# Editing an antibody Fv against a DUF5678 domain-containing protein

Target, a DUF5678 domain-containing protein from uncultured Desulfobacterium sp., or possibly one domain of it: MAEQATEVQKARERLLENRKWVDANIEDIQKQYKDKWLLVHDKKIIESGAMPAEVKAKIEKKFVDETLLIYVPNIIAKPM

Starting antibody Fv: VH: QVQLVQSGAEVKKPGASVKLSCKASGFTFNIYTMSWVRQAPGQGLEWMGEIFPKFGVPNYAQKFQGRVTITADTSTSTAYMELSSLRSEDTAVYYCARPMRTGKVIYIPQGFGPFDSWGQGTLVTVSS VL: DIQMTQSPSSLSASVGDKVTITCHASQGIDKDLAWYQQKPGKAPKPLIYAASKLQSGVPSRFSGGGSGADYTLTISSLQPEDFATYYCQQYLFAPLTFGQGTKVEIK

Predicted starting complex, target first:
Amino acid sequence: MAEQATEVQKARERLLENRKWVDANIEDIQKQYKDKWLLVHDKKIIESGAMPAEVKAKIEKKFVDETLLIYVPNIIAKPM
Amino acid sequence: QVQLVQSGAEVKKPGASVKLSCKASGFTFNIYTMSWVRQAPGQGLEWMGEIFPKFGVPNYAQKFQGRVTITADTSTSTAYMELSSLRSEDTAVYYCARPMRTGKVIYIPQGFGPFDSWGQGTLVTVSS
Amino acid sequence: DIQMTQSPSSLSASVGDKVTITCHASQGIDKDLAWYQQKPGKAPKPLIYAASKLQSGVPSRFSGGGSGADYTLTISSLQPEDFATYYCQQYLFAPLTFGQGTKVEIK
């Protein structure tokens, strides 16, 4: 396996870990961050804001492939 | 009773542009992404891109980057897709589709869940 | 991009037969997989999401399974209304991608 492919795989794994962390903490996130855009990296919320462009601009270049961008709607969705 | 109602069939010449509409009802339009998916005659399904209407944020498949523009008008609950520089291989049925809301947050740029609602499709024919 | 490959491309079966369609992803997709049924002239109809969960109103003869990169759709007892083309789709990463389709013909 090429070393470059290994680094992409590791970044993808960290991205999915952040997604799982969000899912595990969803109740607290929804309570605190209604109608906000969030950056999630290293299993924590590192930025929040009202507009996606402002929040996305704060992603550090070296972490772009593992930083999760999410939006928390006001309206509570039914879980699937 | 989610409904997605699309504009009528179009016949275009190569080099022209087409703009299709998709009017939504039965759900809170501005907090669901809306995707466009096409199907050439006798062929499979091809995702073109999506928009998040509340913020006007599109995301395009690389194949269509530069030729496709996806927009939304939240006041009319209508999504649009415009495809420019049409070629004969752009002849297809174009669908709008709404993702299933699978959770309490919306993940970007990762994929949105499967499509639980589809428009009826709009045939675009590109011929000289 | 994640490539999705279905097998077989087409099949013929009799009413009452068990039909199995497979879908292979070019990488693991963590069960973010859907199945659709499409009849001529119609939009795709959602059948299954999350690899194995039935969409509302879908008959229980449809089932899905699999994990990692390999998934299946099973029709336990084929009915006349089940002739159609079936598509798998991954929704883990954009661009969202579909399998090439499996046409099921009823004898």

Numbering runs sequentially along each chain. Binder residues are marked VH or VL, and unmarked residues belong to the target.

The site combines helices with a strand edge. VH CDR-H3 pairs its backbone with Leu69 and Tyr71 and reaches the helical residues Arg19, Val22, Asp23 and Ile26. CDR-H2 covers Trp37, Met51, Pro52 and Tyr71, while VL meets Arg12, Leu15, Leu16 and Arg19.

All structures and binding changes here are computed predictions, unconfirmed by measurement.

## Round 1: VH F55Y + R101W + I106V

Problem: What follows from adding a hydroxyl in CDR-H2, with tryptophan and a shorter aliphatic residue in CDR-H3?

Solution: Predicted affinity is lower. Originally, VH Phe55 covers Trp37, Met51, Pro52 and Tyr71, VH Arg101 meets Ala77, and VH Ile106 pairs with Tyr71. The variant cannot be placed reliably, so contacts cannot assign blame.

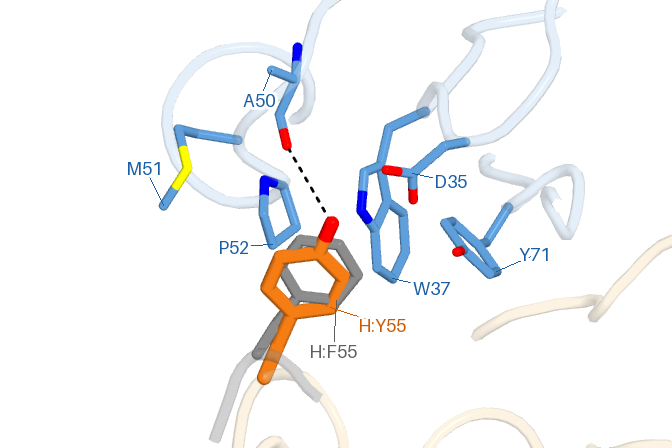
VH F55Y near Trp37 and Tyr71, with the old side chain gray, the new one orange and target residues blue. Each close-up shows one of several predicted models, with close polar atoms joined by dashes; the description keeps to bonds found in a majority of the models.

## Round 2: VH F55I + VH I108V + VL L92V

Problem: How do smaller hydrophobic residues fare in CDR-H2, CDR-H3 and CDR-L3?

Solution: They come out behind in the prediction. The edits remove the VH Phe55 ring and shorten VH Ile108, against Trp37 and Leu69, and VL Leu92, against Leu16. Lost packing is plausible, but no dependable pose confirms it.

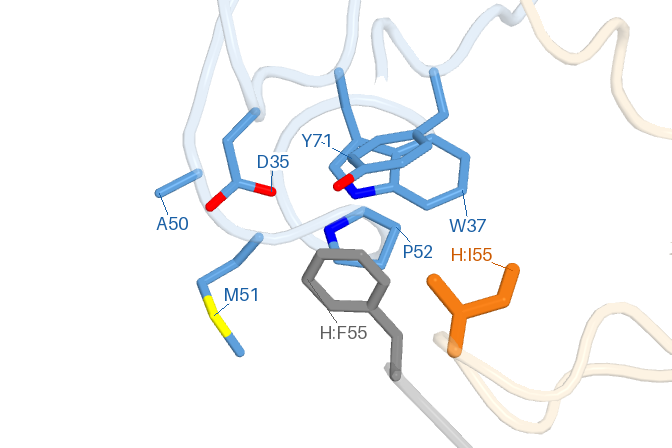
VH F55I near Trp37, Met51, Pro52 and Tyr71.

## Round 3: VH Q110R

Problem: What does exchanging a CDR-H3 amide for a positive charge do?

Solution: Predicted affinity is about the same, and the starting design stays. VH Gln110 rests against Leu15, whereas arginine lies near the likewise positive Arg19, with no evident benefit.

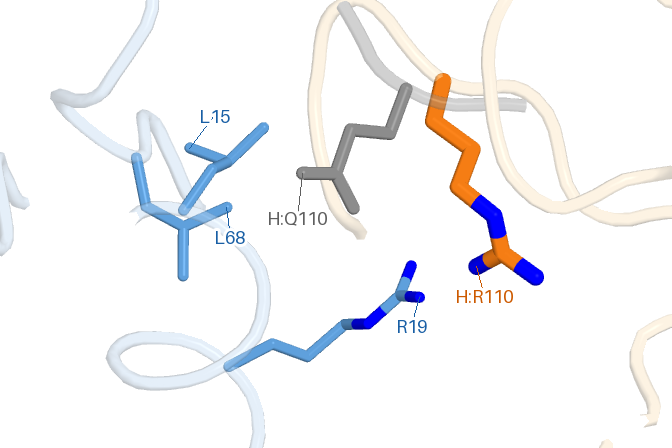
VH Q110R with Leu15, Arg19 and Leu68.

## Round 4: VH T102R

Problem: How does arginine fare earlier in that loop?

Solution: The variant is predicted to bind more tightly and becomes the best design so far. VH Thr102 has no lasting contact, and arginine sits near Arg19. Like charges repel, so the contacts do not explain the gain.

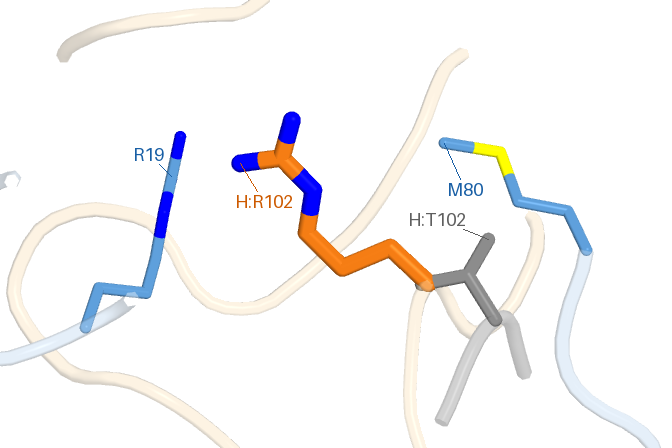
VH T102R with Arg19 and Met80.

## Round 5: VL F93L

Problem: What happens when leucine replaces a CDR-L3 ring?

Solution: The result is inferior by the score. VL Phe93 lies against Arg12 and Leu15, while leucine only grazes Leu15. The broader ring probably covers this helix surface better.

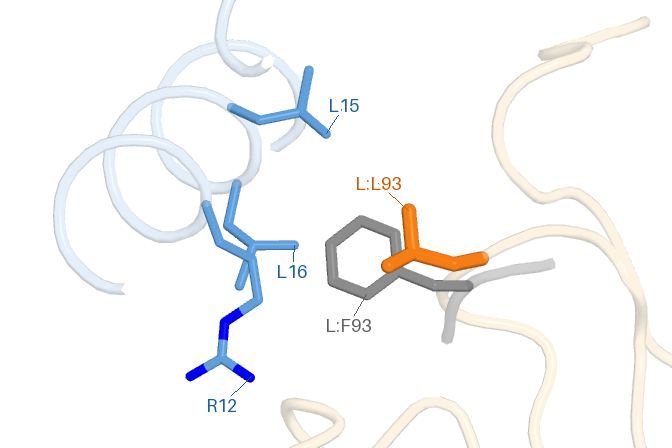
VL F93L beside Arg12, Leu15 and Leu16.

## Round 6: VH R102Y + VL Y49W

Problem: What do tyrosine in CDR-H3 and tryptophan in the VL framework bring?

Solution: Binding is predicted to be weaker. VH Tyr102 trades the arginine's proximity to Arg19 for a brush with Pro79, and VL Trp49 loses a faint Met80 contact. Although VH Val105 gains packing against Ile70, neither new ring appears to find much surface to bury.

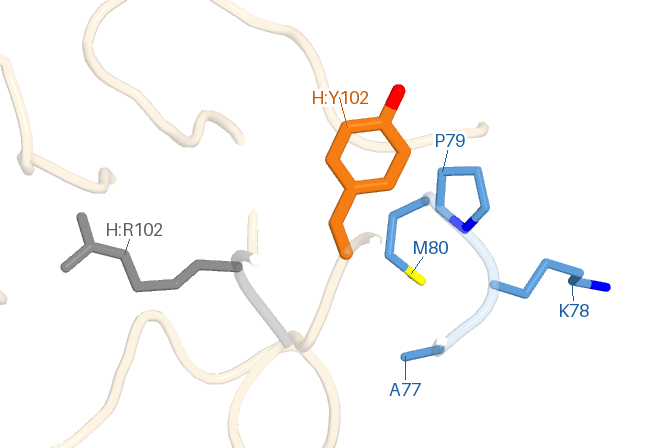
VH R102Y near Pro79 and Met80, with the old binder laid onto the new pose.

## Round 7: VH F55W + R101W + I108M

Problem: How do two tryptophans and a flexible methionine fare across CDR-H2 and CDR-H3?

Solution: They come out behind in the prediction. VH Trp55 keeps phenylalanine's partners, VH Trp101 exchanges Ala77 for Pro79, and VH Met108 keeps the Leu69 backbone bond while adding packing against Trp37 and Leu69. These contacts leave the loss unexplained.

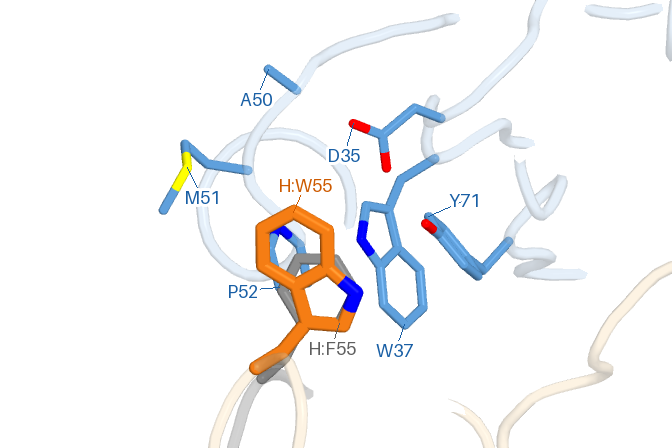
VH F55W with Trp37, Met51, Pro52 and Tyr71.

## Round 8: VH P114G + VL Y49F

Problem: What comes of removing a CDR-H3 proline and a framework hydroxyl?

Solution: Predicted affinity is lower. Neither residue at VH 114 steadily touches the target, and VL Phe49 loses tyrosine's marginal Met80 contact. Glycine may loosen the loop, though its effect is not isolated.

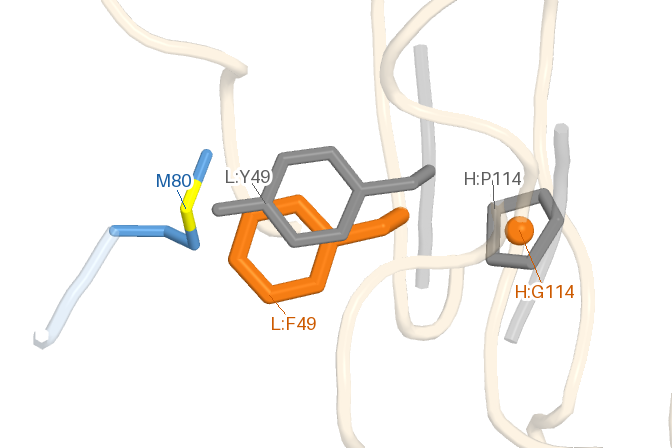
VL Y49F + VH P114G with Met80.

## Round 9: VH K104I + VL L92E

Problem: What if CDR-H3 loses a positive charge and CDR-L3 gains a negative one?

Solution: The design is predicted to bind far more weakly. VH Ile104 keeps Ile26 and adds Gln30, VL Glu92 swaps Leu16 packing for an Arg19 salt bridge, and VH Gln110 gains a hydrogen bond to Arg19. These gains may not repay uncovering Leu16 and stripping water from a carboxylate, but either edit could be responsible.

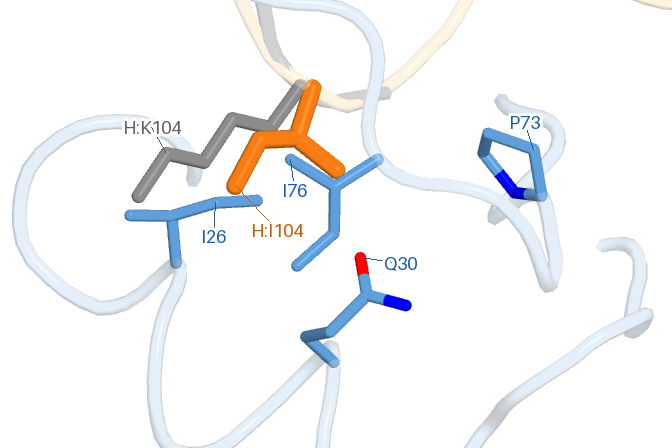
VH K104I near Ile26 and Gln30.

## Round 10: VH I31K + F55Y + V105L

Problem: How does the design respond to an edit in each VH CDR?

Solution: It is far inferior by the score. Beforehand, VH Ile31 skims Ile75, VH Phe55 covers the Trp37 patch, and VH Val105 meets Ile26 and Val72. The new pose is too uncertain to interpret, although VH F55Y also features in the round 1 loss.

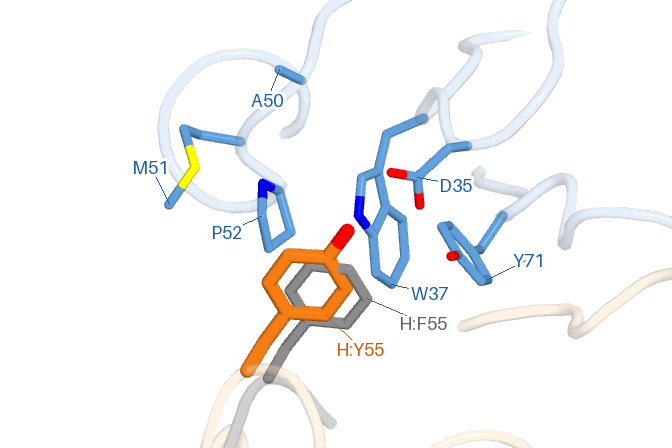
VH F55Y beside Trp37, Pro52 and Tyr71.

## Round 11: VL Y49R + F93L

Problem: What happens when a framework arginine accompanies the CDR-L3 leucine?

Solution: The pair comes out behind in the prediction. VL Arg49 grazes Met80 as tyrosine does, while VL Leu93 only brushes Arg12 and Leu15. Given round 5, losing the ring's packing probably contributes.

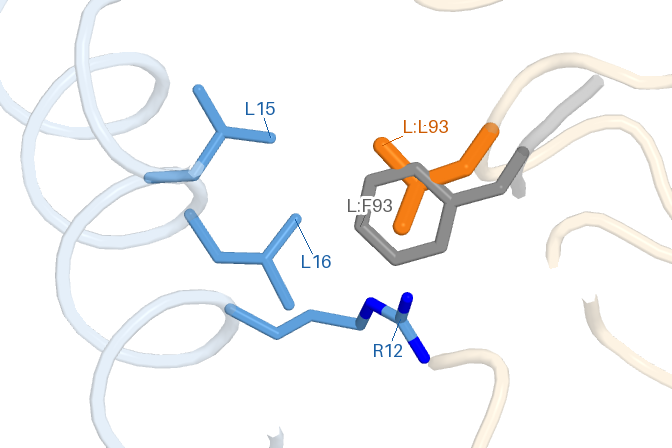
VL F93L with Arg12, Leu15 and Leu16.

## Round 12: VH P109V

Problem: What does freeing a backbone NH in CDR-H3 do?

Solution: Predicted affinity is lower. VH Pro109 has no persistent contact, whereas valine forms a backbone hydrogen bond with Leu69. However, VH Ile106 loses its Tyr71 packing, suggesting that the loop shape proline supports outweighs the added bond.

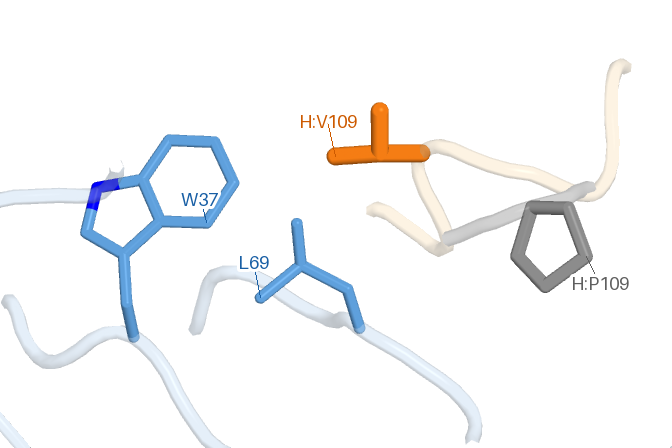
VH P109V near Trp37 and Leu69, with the old binder laid onto the new pose.

## Round 13: VH V57E + V105K + Y107W

Problem: How does an acid in CDR-H2 combine with lysine and a larger ring in CDR-H3?

Solution: The combination comes out ahead in the prediction and becomes the best design so far, retaining VH Arg102. Where VH Val57 only skims Pro52, glutamate packs against it and forms a salt bridge with Lys56. VH Lys105 gives up valine's contacts with Ile26 and Val72. VH Trp107 keeps Arg19, Val22, Ile70 and the Asp23 hydrogen bond, loses Leu68, and adds packing against Asp23 and Ile26.

The pose also shifts. VH Ile108 now pairs with and lies against Tyr71, and VH Gln110 meets Leu69, while VH Lys104 and VH Ile106 lose their packing against Ile26 and Tyr71 respectively. The new charge pair plausibly helps, but no edit can be credited alone.

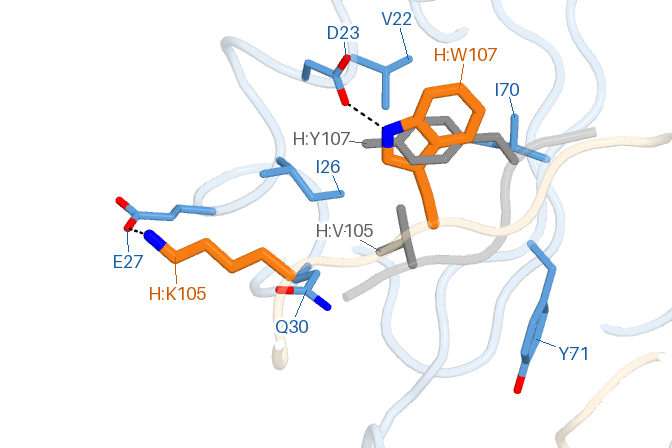
VH Y107W + V105K near Asp23, Ile26 and Ile70, with the old binder laid onto the new pose.

## Round 14: VH Y32D + F52D

Problem: What follows when aspartates replace rings in CDR-H1 and CDR-H2?

Solution: Predicted affinity is far lower. VH Tyr32 has no stable contact, but VH Phe52 rests against Trp37 and Tyr71. A small charged group probably suits that aromatic patch poorly, though the variant yields no trustworthy pose.

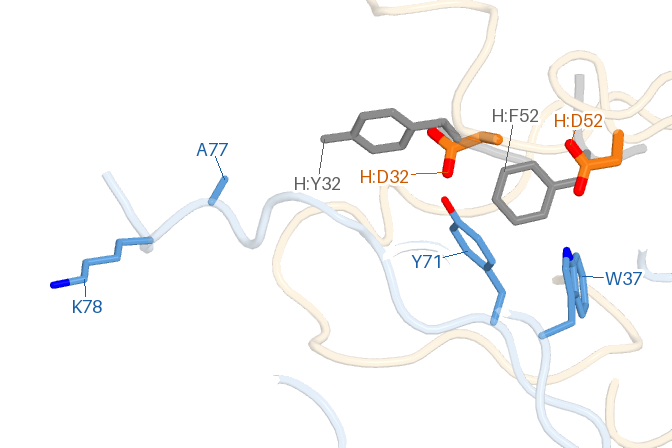
VH F52D + Y32D with Trp37, Tyr71, Ala77 and Lys78.

## Round 15: VL D30Y + D32G

Problem: How does CDR-L1 fare with tyrosine and glycine replacing its aspartates?

Solution: The design comes out far behind in the prediction. VL Tyr30 keeps Leu16 and adds hydrogen bonds to Gln9 and Glu13, but VL Gly32 forfeits the Arg19 salt bridge. CDR-H3 gains contacts with Gln30, Val22 and the Tyr71 backbone, yet VH Trp107 loses Arg19, Val22 and its Asp23 hydrogen bond. The salt bridge may help organize this region.

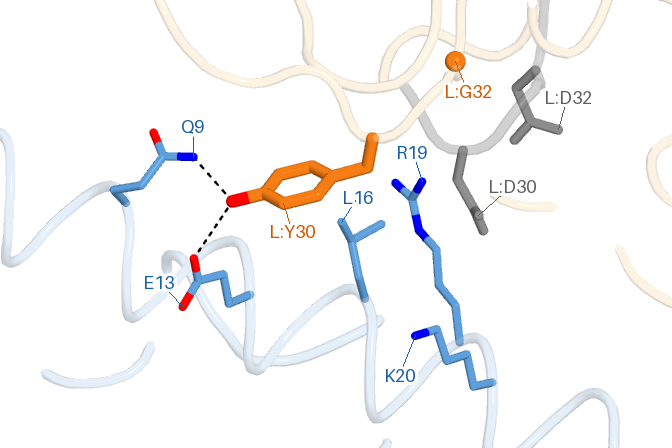
VL D30Y + D32G with Gln9, Glu13, Leu16 and Arg19.

## Round 16: VH R102G + W107Y

Problem: What happens when CDR-H3 trades arginine for glycine and regains its tyrosine?

Solution: The design is superior by the score, and both edits are kept. Neither arginine nor glycine at VH 102 holds a contact here. VH Tyr107 loses tryptophan's packing against Asp23 but keeps that hydrogen bond and the other packing, and adds a hydrogen bond to Arg19. VH Pro109 now meets Arg19, and VL Asp30 meets Lys20, though near the like-charged Asp23. Tyrosine's hydroxyl may suit this polar helix face, but the edits are not separated.

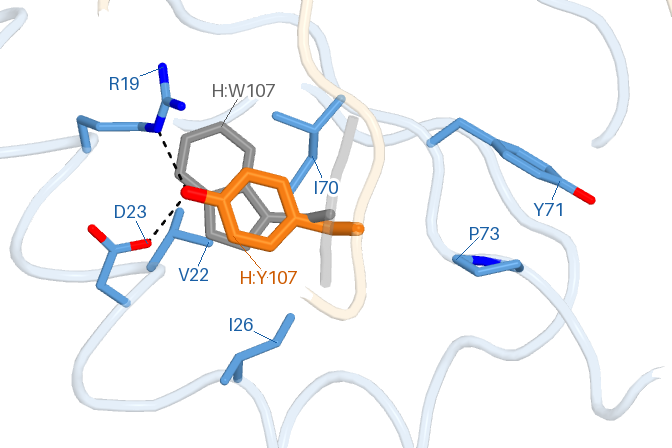
VH W107Y among Arg19, Val22, Asp23, Ile26 and Ile70.

## The resulting design

The overall best comes from round 16. It carries VH V57E + T102G + V105K and is predicted to bind far more tightly than the start, with a confidently modelled interface.

Its sequence: VH: QVQLVQSGAEVKKPGASVKLSCKASGFTFNIYTMSWVRQAPGQGLEWMGEIFPKFGEPNYAQKFQGRVTITADTSTSTAYMELSSLRSEDTAVYYCARPMRGGKKIYIPQGFGPFDSWGQGTLVTVSS VL: DIQMTQSPSSLSASVGDKVTITCHASQGIDKDLAWYQQKPGKAPKPLIYAASKLQSGVPSRFSGGGSGADYTLTISSLQPEDFATYYCQQYLFAPLTFGQGTKVEIK

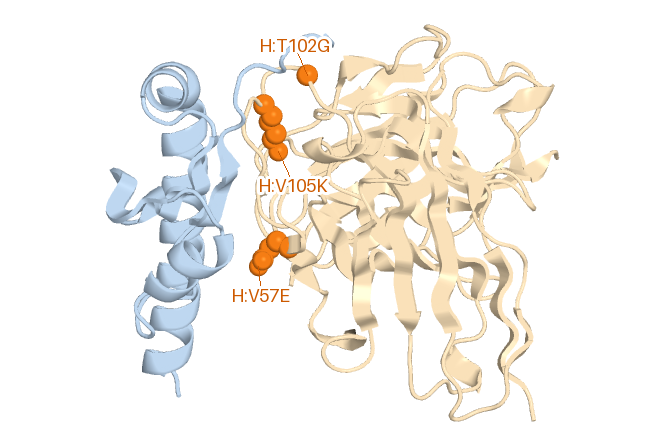
The whole final complex, with the target pale blue, the binder pale orange and side chains that differ from the start as orange spheres.

## What this target wants

The predictions favor phenylalanines at VH 52 and VH 55 over Trp37 and Tyr71, flanked by complementary charges: VH Lys54 for Asp35 and VH Glu57 for Lys56. In CDR-H3, they favor backbone pairing with Tyr71 through VH Ile108, supported by VH Pro109, and hydrophobic VH Ile106 against Ile26. VH 107 suits an aromatic ring that can hydrogen-bond to Asp23. Along the helix, they favor acidic VL Asp32 for Arg19, hydrophobic VL Leu92 for Leu16 and aromatic VL Phe93 for Leu15.

They disfavor shrinking these hydrophobic anchors, replacing them with acids, or sacrificing existing packing for an extra polar bond. Only VL F93L and VH P109V are isolated as losses, so the other cautions are inferences from combined edits.